The target was a helix-turn-helix protein from Bacillota. The site spanned two helical stretches and the loop residues just after them, and the binder was a nanobody, numbered here sequentially along its chain.

Target sequence: MDLGHNILRLRERKKMTQQALERAARVPQSSISRIEKGTLGNPGIETVKRIATALEVTVNDLLEDSSSGGPSPAT

Starting nanobody: DVQLVESGGGLVQPGGSLRLSCAASGDTGDIFRMGWYRQAPGKQRELVATINIFGYTEYADSVKGRFTISRDNAKNTVYLQMNSLRPEDTAVYYCNARIQPSSGRIEDYWGQGTLVTVSS

Co-folded model of the target and the binder:
Amino acid sequence: MDLGHNILRLRERKKMTQQALERAARVPQSSISRIEKGTLGNPGIETVKRIATALEVTVNDLLEDSSSGGPSPAT
Amino acid sequence: DVQLVESGGGLVQPGGSLRLSCAASGDTGDIFRMGWYRQAPGKQRELVATINIFGYTEYADSVKGRFTISRDNAKNTVYLQMNSLRPEDTAVYYCNARIQPSSGRIEDYWGQGTLVTVSS
Repeated sequence: MDLGHNILRLRERKKMTQQALERAARVPQSSISRIEKGTLGNPGIETVKRIATALEVTVNDLLEDSSSGGPSPAT
Repeated sequence: DVQLVESGGGLVQPGGSLRLSCAASGDTGDIFRMGWYRQAPGKQRELVATINIFGYTEYADSVKGRFTISRDNAKNTVYLQMNSLRPEDTAVYYCNARIQPSSGRIEDYWGQGTLVTVSS
């Protein structure tokens, strides 16, 4: 879920279609679509690395549920 | 530190060719994309061509079919083959790279520029 949402958000921020990302990452568009929809469980690490490189972010940026959804710390 | 060093600029007649080179050196870490921008006198810097580590290229419309970007990953070097040069291609050409140094953030780095003059 977080991976697919992050890819969608970052791709749209760069104004890239899934087809453009396919070319930039050398990852089939069908795989990108399934990852974004959350219907492809556990994409391989190489696929994630290629997408991160094409979006010009780190793998951690794609995998990280950054500041949201975590346990609330005591204030 | 990261340095980009351009070479290959010069004076050429219309219809001629030049090949630009740019080598990235220093703490290059991960290089995501390299490319060329140009700035003519009195104009804003504009994209000419980019290539990412997987070979995906983009070109400005004004240079498509005349310019070819290529890269040598082993040397962290990008090349711009410029054919069928026109007077409007006259500009300072800047190498650009998007790089994450081993102990830094992903940032854009720029070379010093190399002058290309296309004149009769």

On the target, the site ran from Ala20 to Arg26 and from Lys49 to Thr58. Nothing went through an assay: every structure and every effect on binding was a model's prediction.

## Step 1: Positions 32 and 54

We begin with asparagine in place of Phe32 in CDR1 and isoleucine in place of Phe54 in CDR2. Predicted binding deteriorated sharply, and the variant had no reliable placement. Phe32 had rested against the target's Thr53 and Glu56, and Phe54 against its Ala25, Arg26, Arg50 and Thr53. Smaller side chains may have covered too little of that surface.

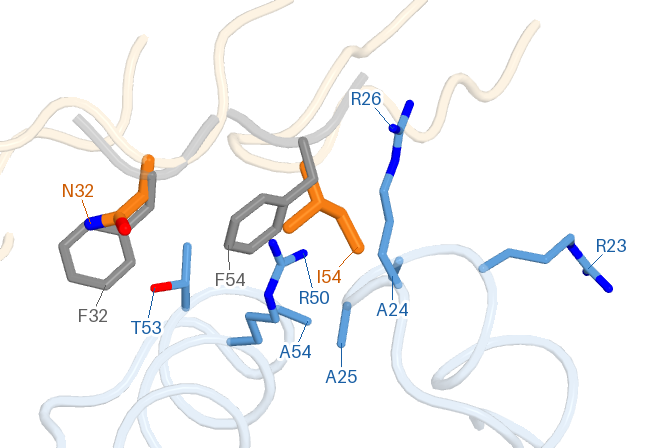
Ile54 and Asn32 on the earlier pose near target Arg26, Arg50 and Thr53, with old side chains gray, new ones orange and target residues blue. The close-ups each come from a single predicted structure, whose polar contacts are dashed; a bond that most other predictions lack is treated as absent in the text.

## Step 2: Positions 52 and 54

CDR2 took tryptophan in place of Asn52 and leucine in place of Phe54. Judged against the current lead, still the starting design, the predicted hold was far looser. Asn52 had hydrogen-bonded to the backbone of target Ala24, where a bulky indole may not fit, and leucine lacked the flat face of Phe54.

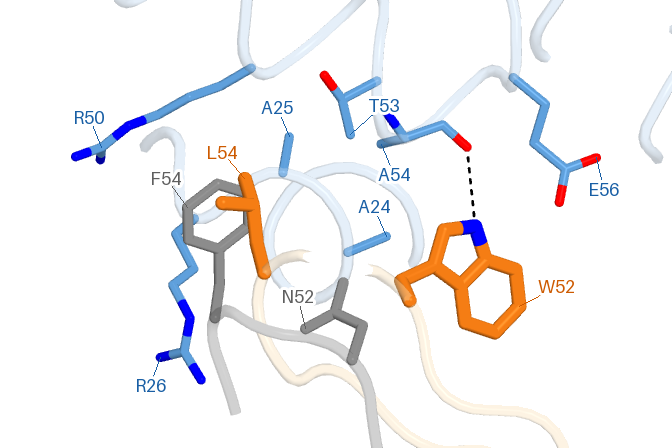
Trp52 and Leu54 near target Ala24, Arg26 and Thr53.

## Step 3: Positions 33 and 56

Next came asparagine in place of Arg33 in CDR1 and phenylalanine in place of Tyr56 in CDR2. Honestly, in the model this looked like a big setback. Neutral asparagine could not keep Arg33's salt bridge to target Glu56. The ring that lay against target Arg23 and Ala24 also lost its hydroxyl, so either change could have mattered.

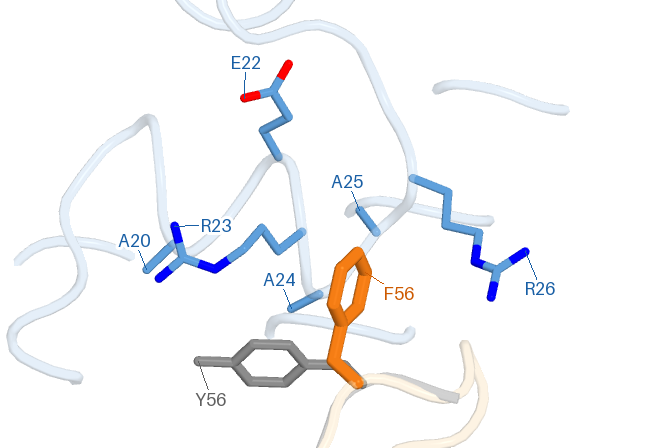
Phe56 on the earlier pose beside target Arg23 and Ala24.

## Step 4: Positions 32, 52, 54 and 56

Four changes came together: serine in place of Phe32, aspartate in place of Asn52, glutamine in place of Phe54 and isoleucine in place of Tyr56. Carrying them, the binder formed a much weaker predicted interaction. Three rings that had touched the target were gone, and aspartate would normally be unable to donate a hydrogen bond as asparagine can.

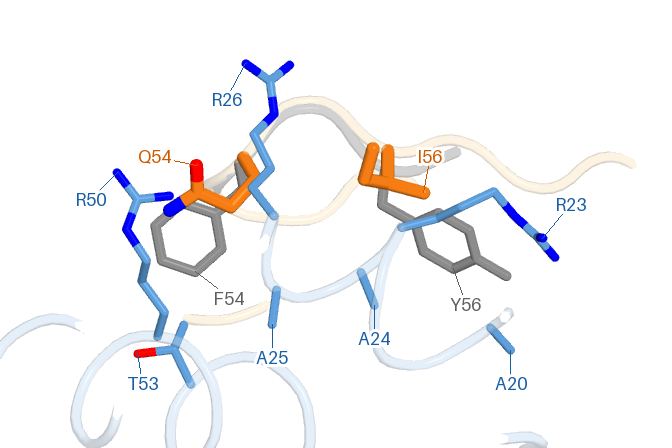
Gln54 and Ile56 on the earlier pose near target Arg23, Arg26 and Arg50.

## Step 5: Positions 53 and 106

With glutamate in place of Ile53 in CDR2 and valine in place of Ile106 in CDR3, predicted binding fell steeply. Ile53 had only grazed target Thr53, while Ile106 had leaned on target Val57 and Thr58. Shortening Ile106, or putting a charge where Ile53 had been, may have unsettled the fit.

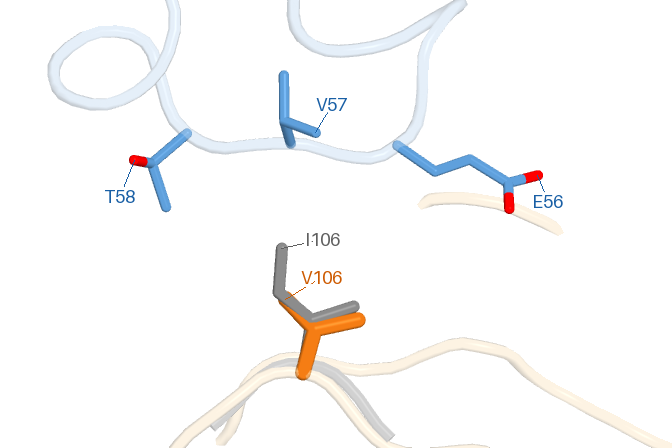
Val106 on the earlier pose near target Val57 and Thr58.

## Step 6: Positions 28 and 30

CDR1 received aspartate in place of Thr28 and tyrosine in place of Asp30. The modelled hold was firmer, and this became the current lead. Neither old residue had touched the target consistently, nor did Asp28. Tyr30, however, lay against target Thr53 and hydrogen-bonded to it. Tyrosine suits threonine's mix of methyl and hydroxyl, a plausible explanation, though the two changes were never separated.

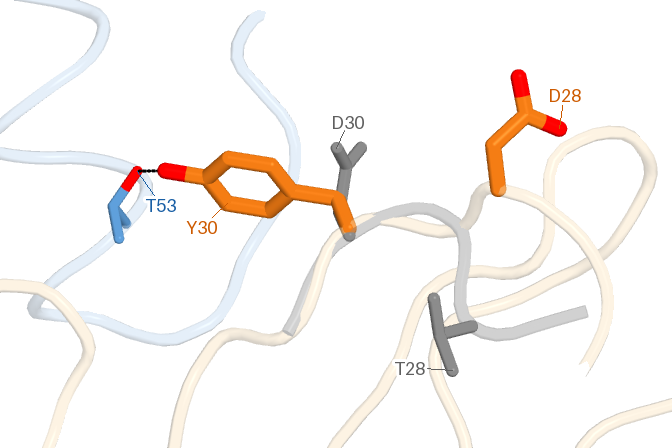
Tyr30 and Asp28 with target Thr53.

## Step 7: Positions 52 and 54

Now take phenylalanine in place of Asn52 and glutamate in place of Phe54. The prediction looked far worse than the current lead. Phenylalanine offered no side-chain hydrogen bond to target Ala24. Glutamate might seem a natural partner for the target's Arg26 and Arg50, but it gave up the ring that had packed against them.

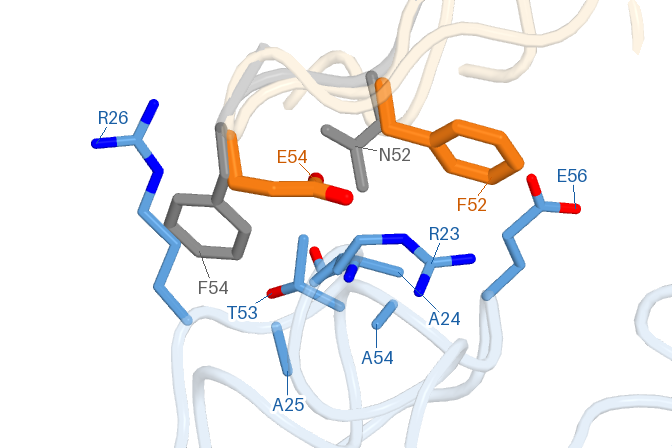
Glu54 and Phe52 on the earlier pose near target Ala24, Arg26 and Thr53.

## Step 8: Positions 53 and 100

Carrying tyrosine in place of Ile53 and leucine in place of Gln100 in CDR3, the binder was predicted to interact much more weakly. The old residues had merely brushed the target's Thr53 and Thr58, respectively, and no dependable pose emerged. Such light contacts did not explain the loss.

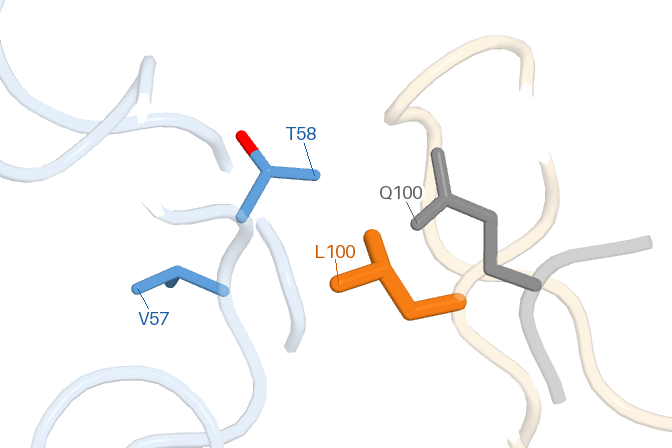
Leu100 on the earlier pose near target Val57 and Thr58.

## Step 9: Positions 31, 32, 58 and 100

This step put phenylalanine in place of Ile31, leucine in place of Phe32, asparagine in place of Glu58 in CDR2 and glutamate in place of Gln100. Predicted binding improved, and all four were carried forward.

Glu100 formed a salt bridge with target Lys49 and packed against target Thr58, which glutamine had only skimmed. Leu32 kept the contact with target Thr53 but lost the one with Glu56, while Tyr30 now also reached Lys49. Binder positions 31 and 58 made no lasting contact before or after. The new charge pair may have helped, but no change was tested alone.

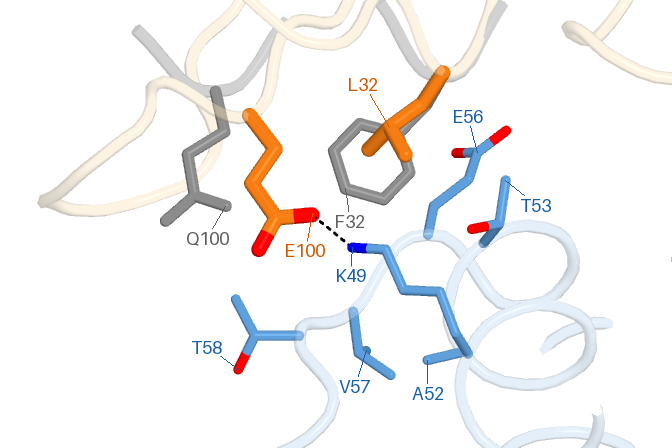
Leu32 and Glu100 near target Lys49, Thr53 and Thr58.

## Step 10: Positions 32 and 52

With methionine in place of Leu32 and tyrosine in place of Asn52, the computed hold was far looser than the current lead's. Methionine was a fairly mild substitute against target Thr53. Tyrosine again brought a large ring to where a small amide had bonded to the target's backbone, perhaps crowding it.

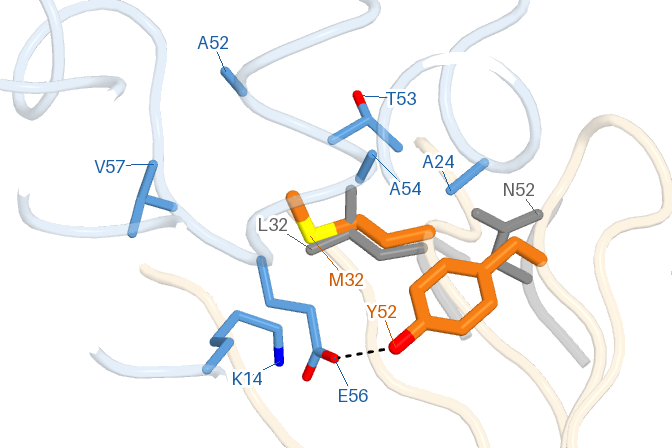
Tyr52 and Met32 near target Ala24 and Thr53.

## Step 11: Positions 54, 56, 98 and 100

Here we had valine in place of Phe54 and tryptophan in place of Tyr56, plus, in CDR3, methionine in place of Arg98 and proline in place of Glu100. The model made this look like a major retreat. Two salt bridges became impossible, Arg98's to target Glu56 and Glu100's to target Lys49. Both CDR2 packing residues changed shape too, so the cause could not be narrowed down.

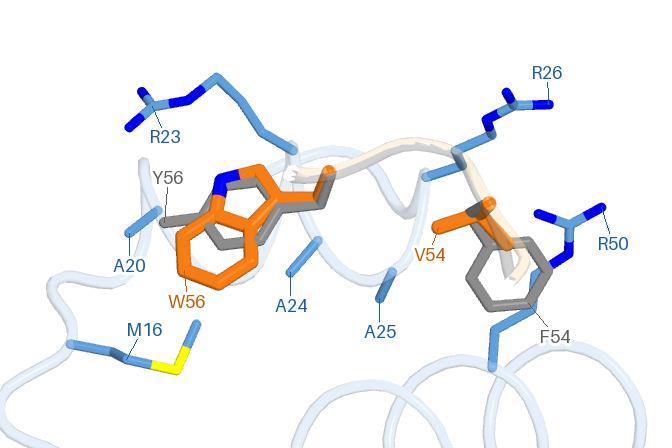
Val54 and Trp56 on the earlier pose near target Arg23, Ala24 and Arg26.

## Step 12: Positions 56 and 98

Carrying tryptophan in place of Tyr56 and lysine in place of Arg98, the binder had a much weaker predicted interaction, although aromaticity and charge were both preserved. Lysine may not have reproduced arginine's pairing with target Glu56, or tryptophan may have been too large beside target Arg23 and Ala24.

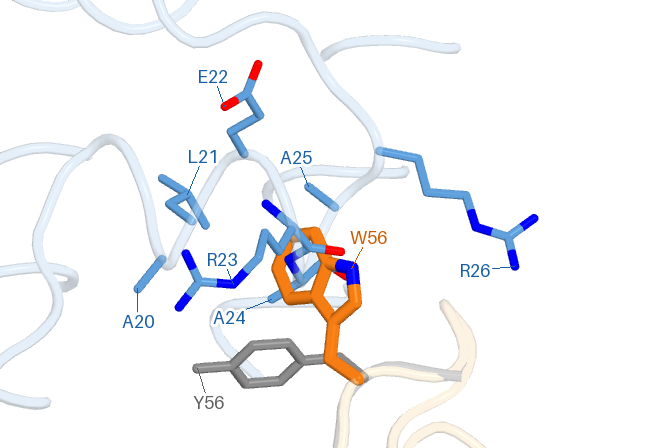
Trp56 on the earlier pose beside target Arg23 and Ala24.

## Step 13: Positions 101 and 102

CDR3 took asparagine in place of Pro101 and glycine in place of Ser102. Predicted binding improved, making this the current lead. Neither position held a steady contact with the target before or after, so contacts did not account for it. A more flexible loop might have settled more comfortably.

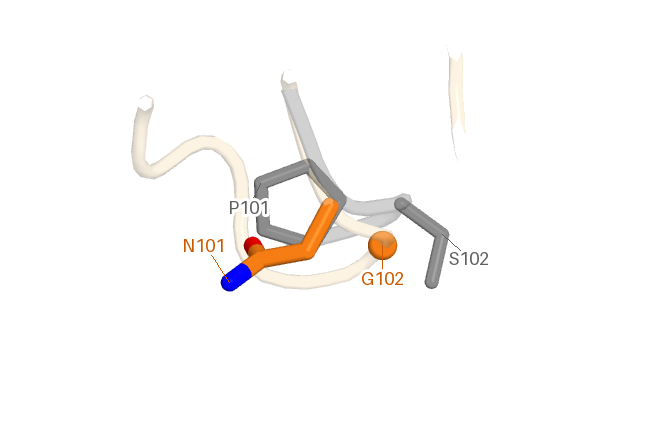
Asn101 and Gly102, with no target residue close enough to be drawn.

## Step 14: Positions 33 and 104

With isoleucine in place of Arg33 and asparagine in place of Gly104 in CDR3, the expected hold was far looser. As in step 3, a salt bridge to target Glu56 was given up. Gly104 had hardly touched target Thr58, but a side chain there could have strained the loop.

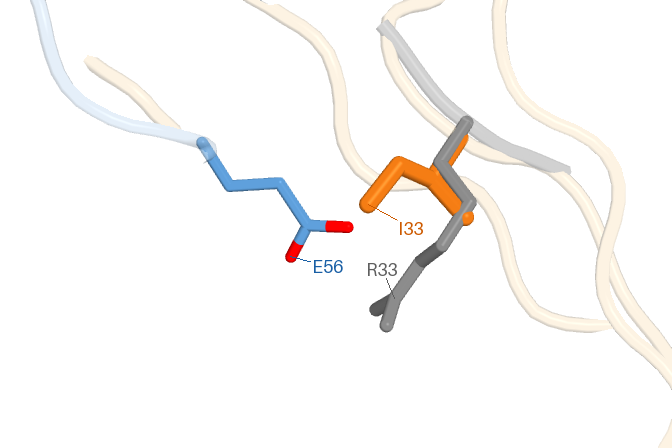
Ile33 on the earlier pose beside target Glu56.

## Step 15: Positions 52 and 106

Phenylalanine in place of Asn52, with alanine in place of Ile106, looked much worse in the prediction. The amide that bonded to target Ala24 was gone again, and alanine was probably too short to cover target Val57 and Thr58.

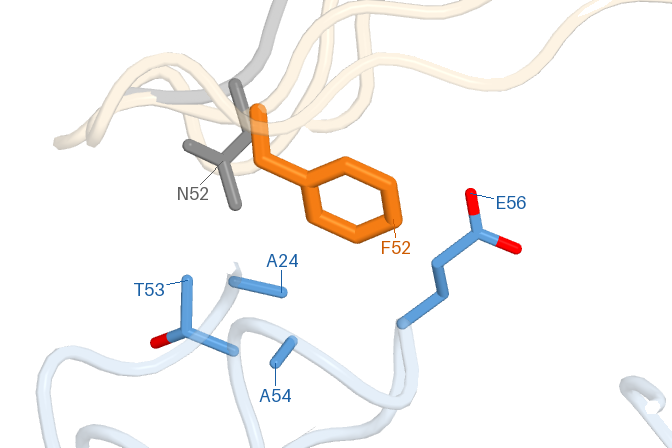
Phe52 near target Ala24, Thr53 and Ala54.

## Step 16: Positions 32 and 106

Carrying valine in place of Leu32 and valine in place of Ile106, the binder formed a far weaker predicted interaction. Each side chain lost only one carbon, but that may have loosened the packing on target Thr53, on target Val57 and Thr58, or on both patches.

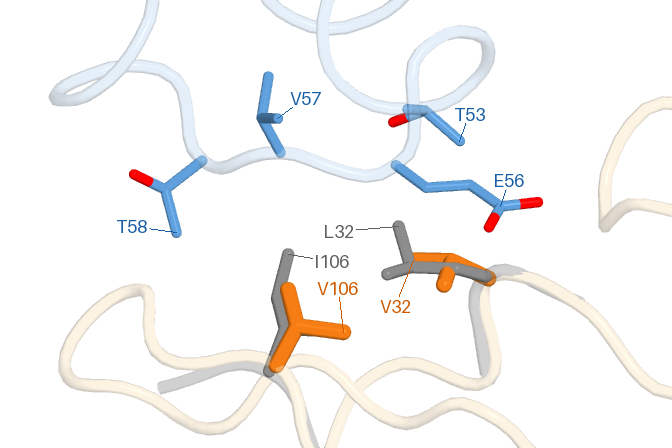
Val106 and Val32 on the earlier pose near target Thr53, Val57 and Thr58.

## What this target wanted

The best design came from step 13 and kept the changes of steps 6 and 9. Its predicted binding was far better than the start's, with moderate confidence in the modelled interface.

Final nanobody: DVQLVESGGGLVQPGGSLRLSCAASGDDGYFLRMGWYRQAPGKQRELVATINIFGYTNYADSVKGRFTISRDNAKNTVYLQMNSLRPEDTAVYYCNARIENGSGRIEDYWGQGTLVTVSS

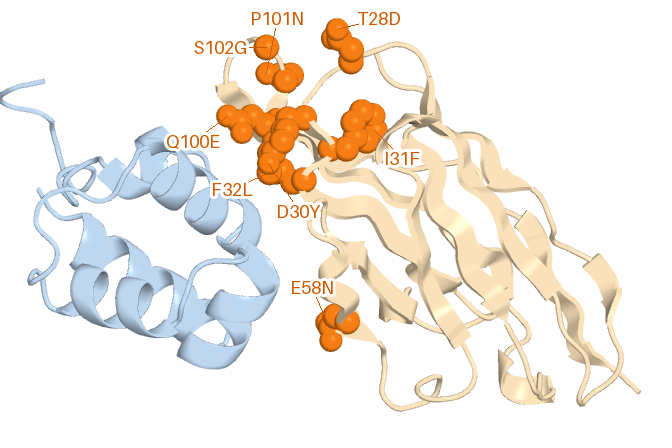
The final complex, target pale blue and binder pale orange, with side chains that differ from the start as orange spheres.

The predictions favored a CDR2 with a small hydrogen-bonding amide at Asn52, facing the backbone of target Ala24. Beside it, Phe54 spread its ring across the site and hydrogen-bonded through its own backbone to target Arg26, while Tyr56 covered target Arg23 and Ala24.

They also favored complementary charges: the binder's Arg33 and Arg98 against target Glu56, and its Glu100 against target Lys49. Tyr30 and a sizeable hydrophobic residue, Leu32, covered target Thr53, and Ile106 reached target Val57 and Thr58.

Designs fared badly in the model when they put a ring at binder position 52, removed the ring at 54, replaced Ile53, Tyr56 or either arginine, or shortened Ile106. Because changes always came in groups, these were patterns rather than verdicts on single residues. The predicted gains came with changes mostly at positions that had made little or no contact.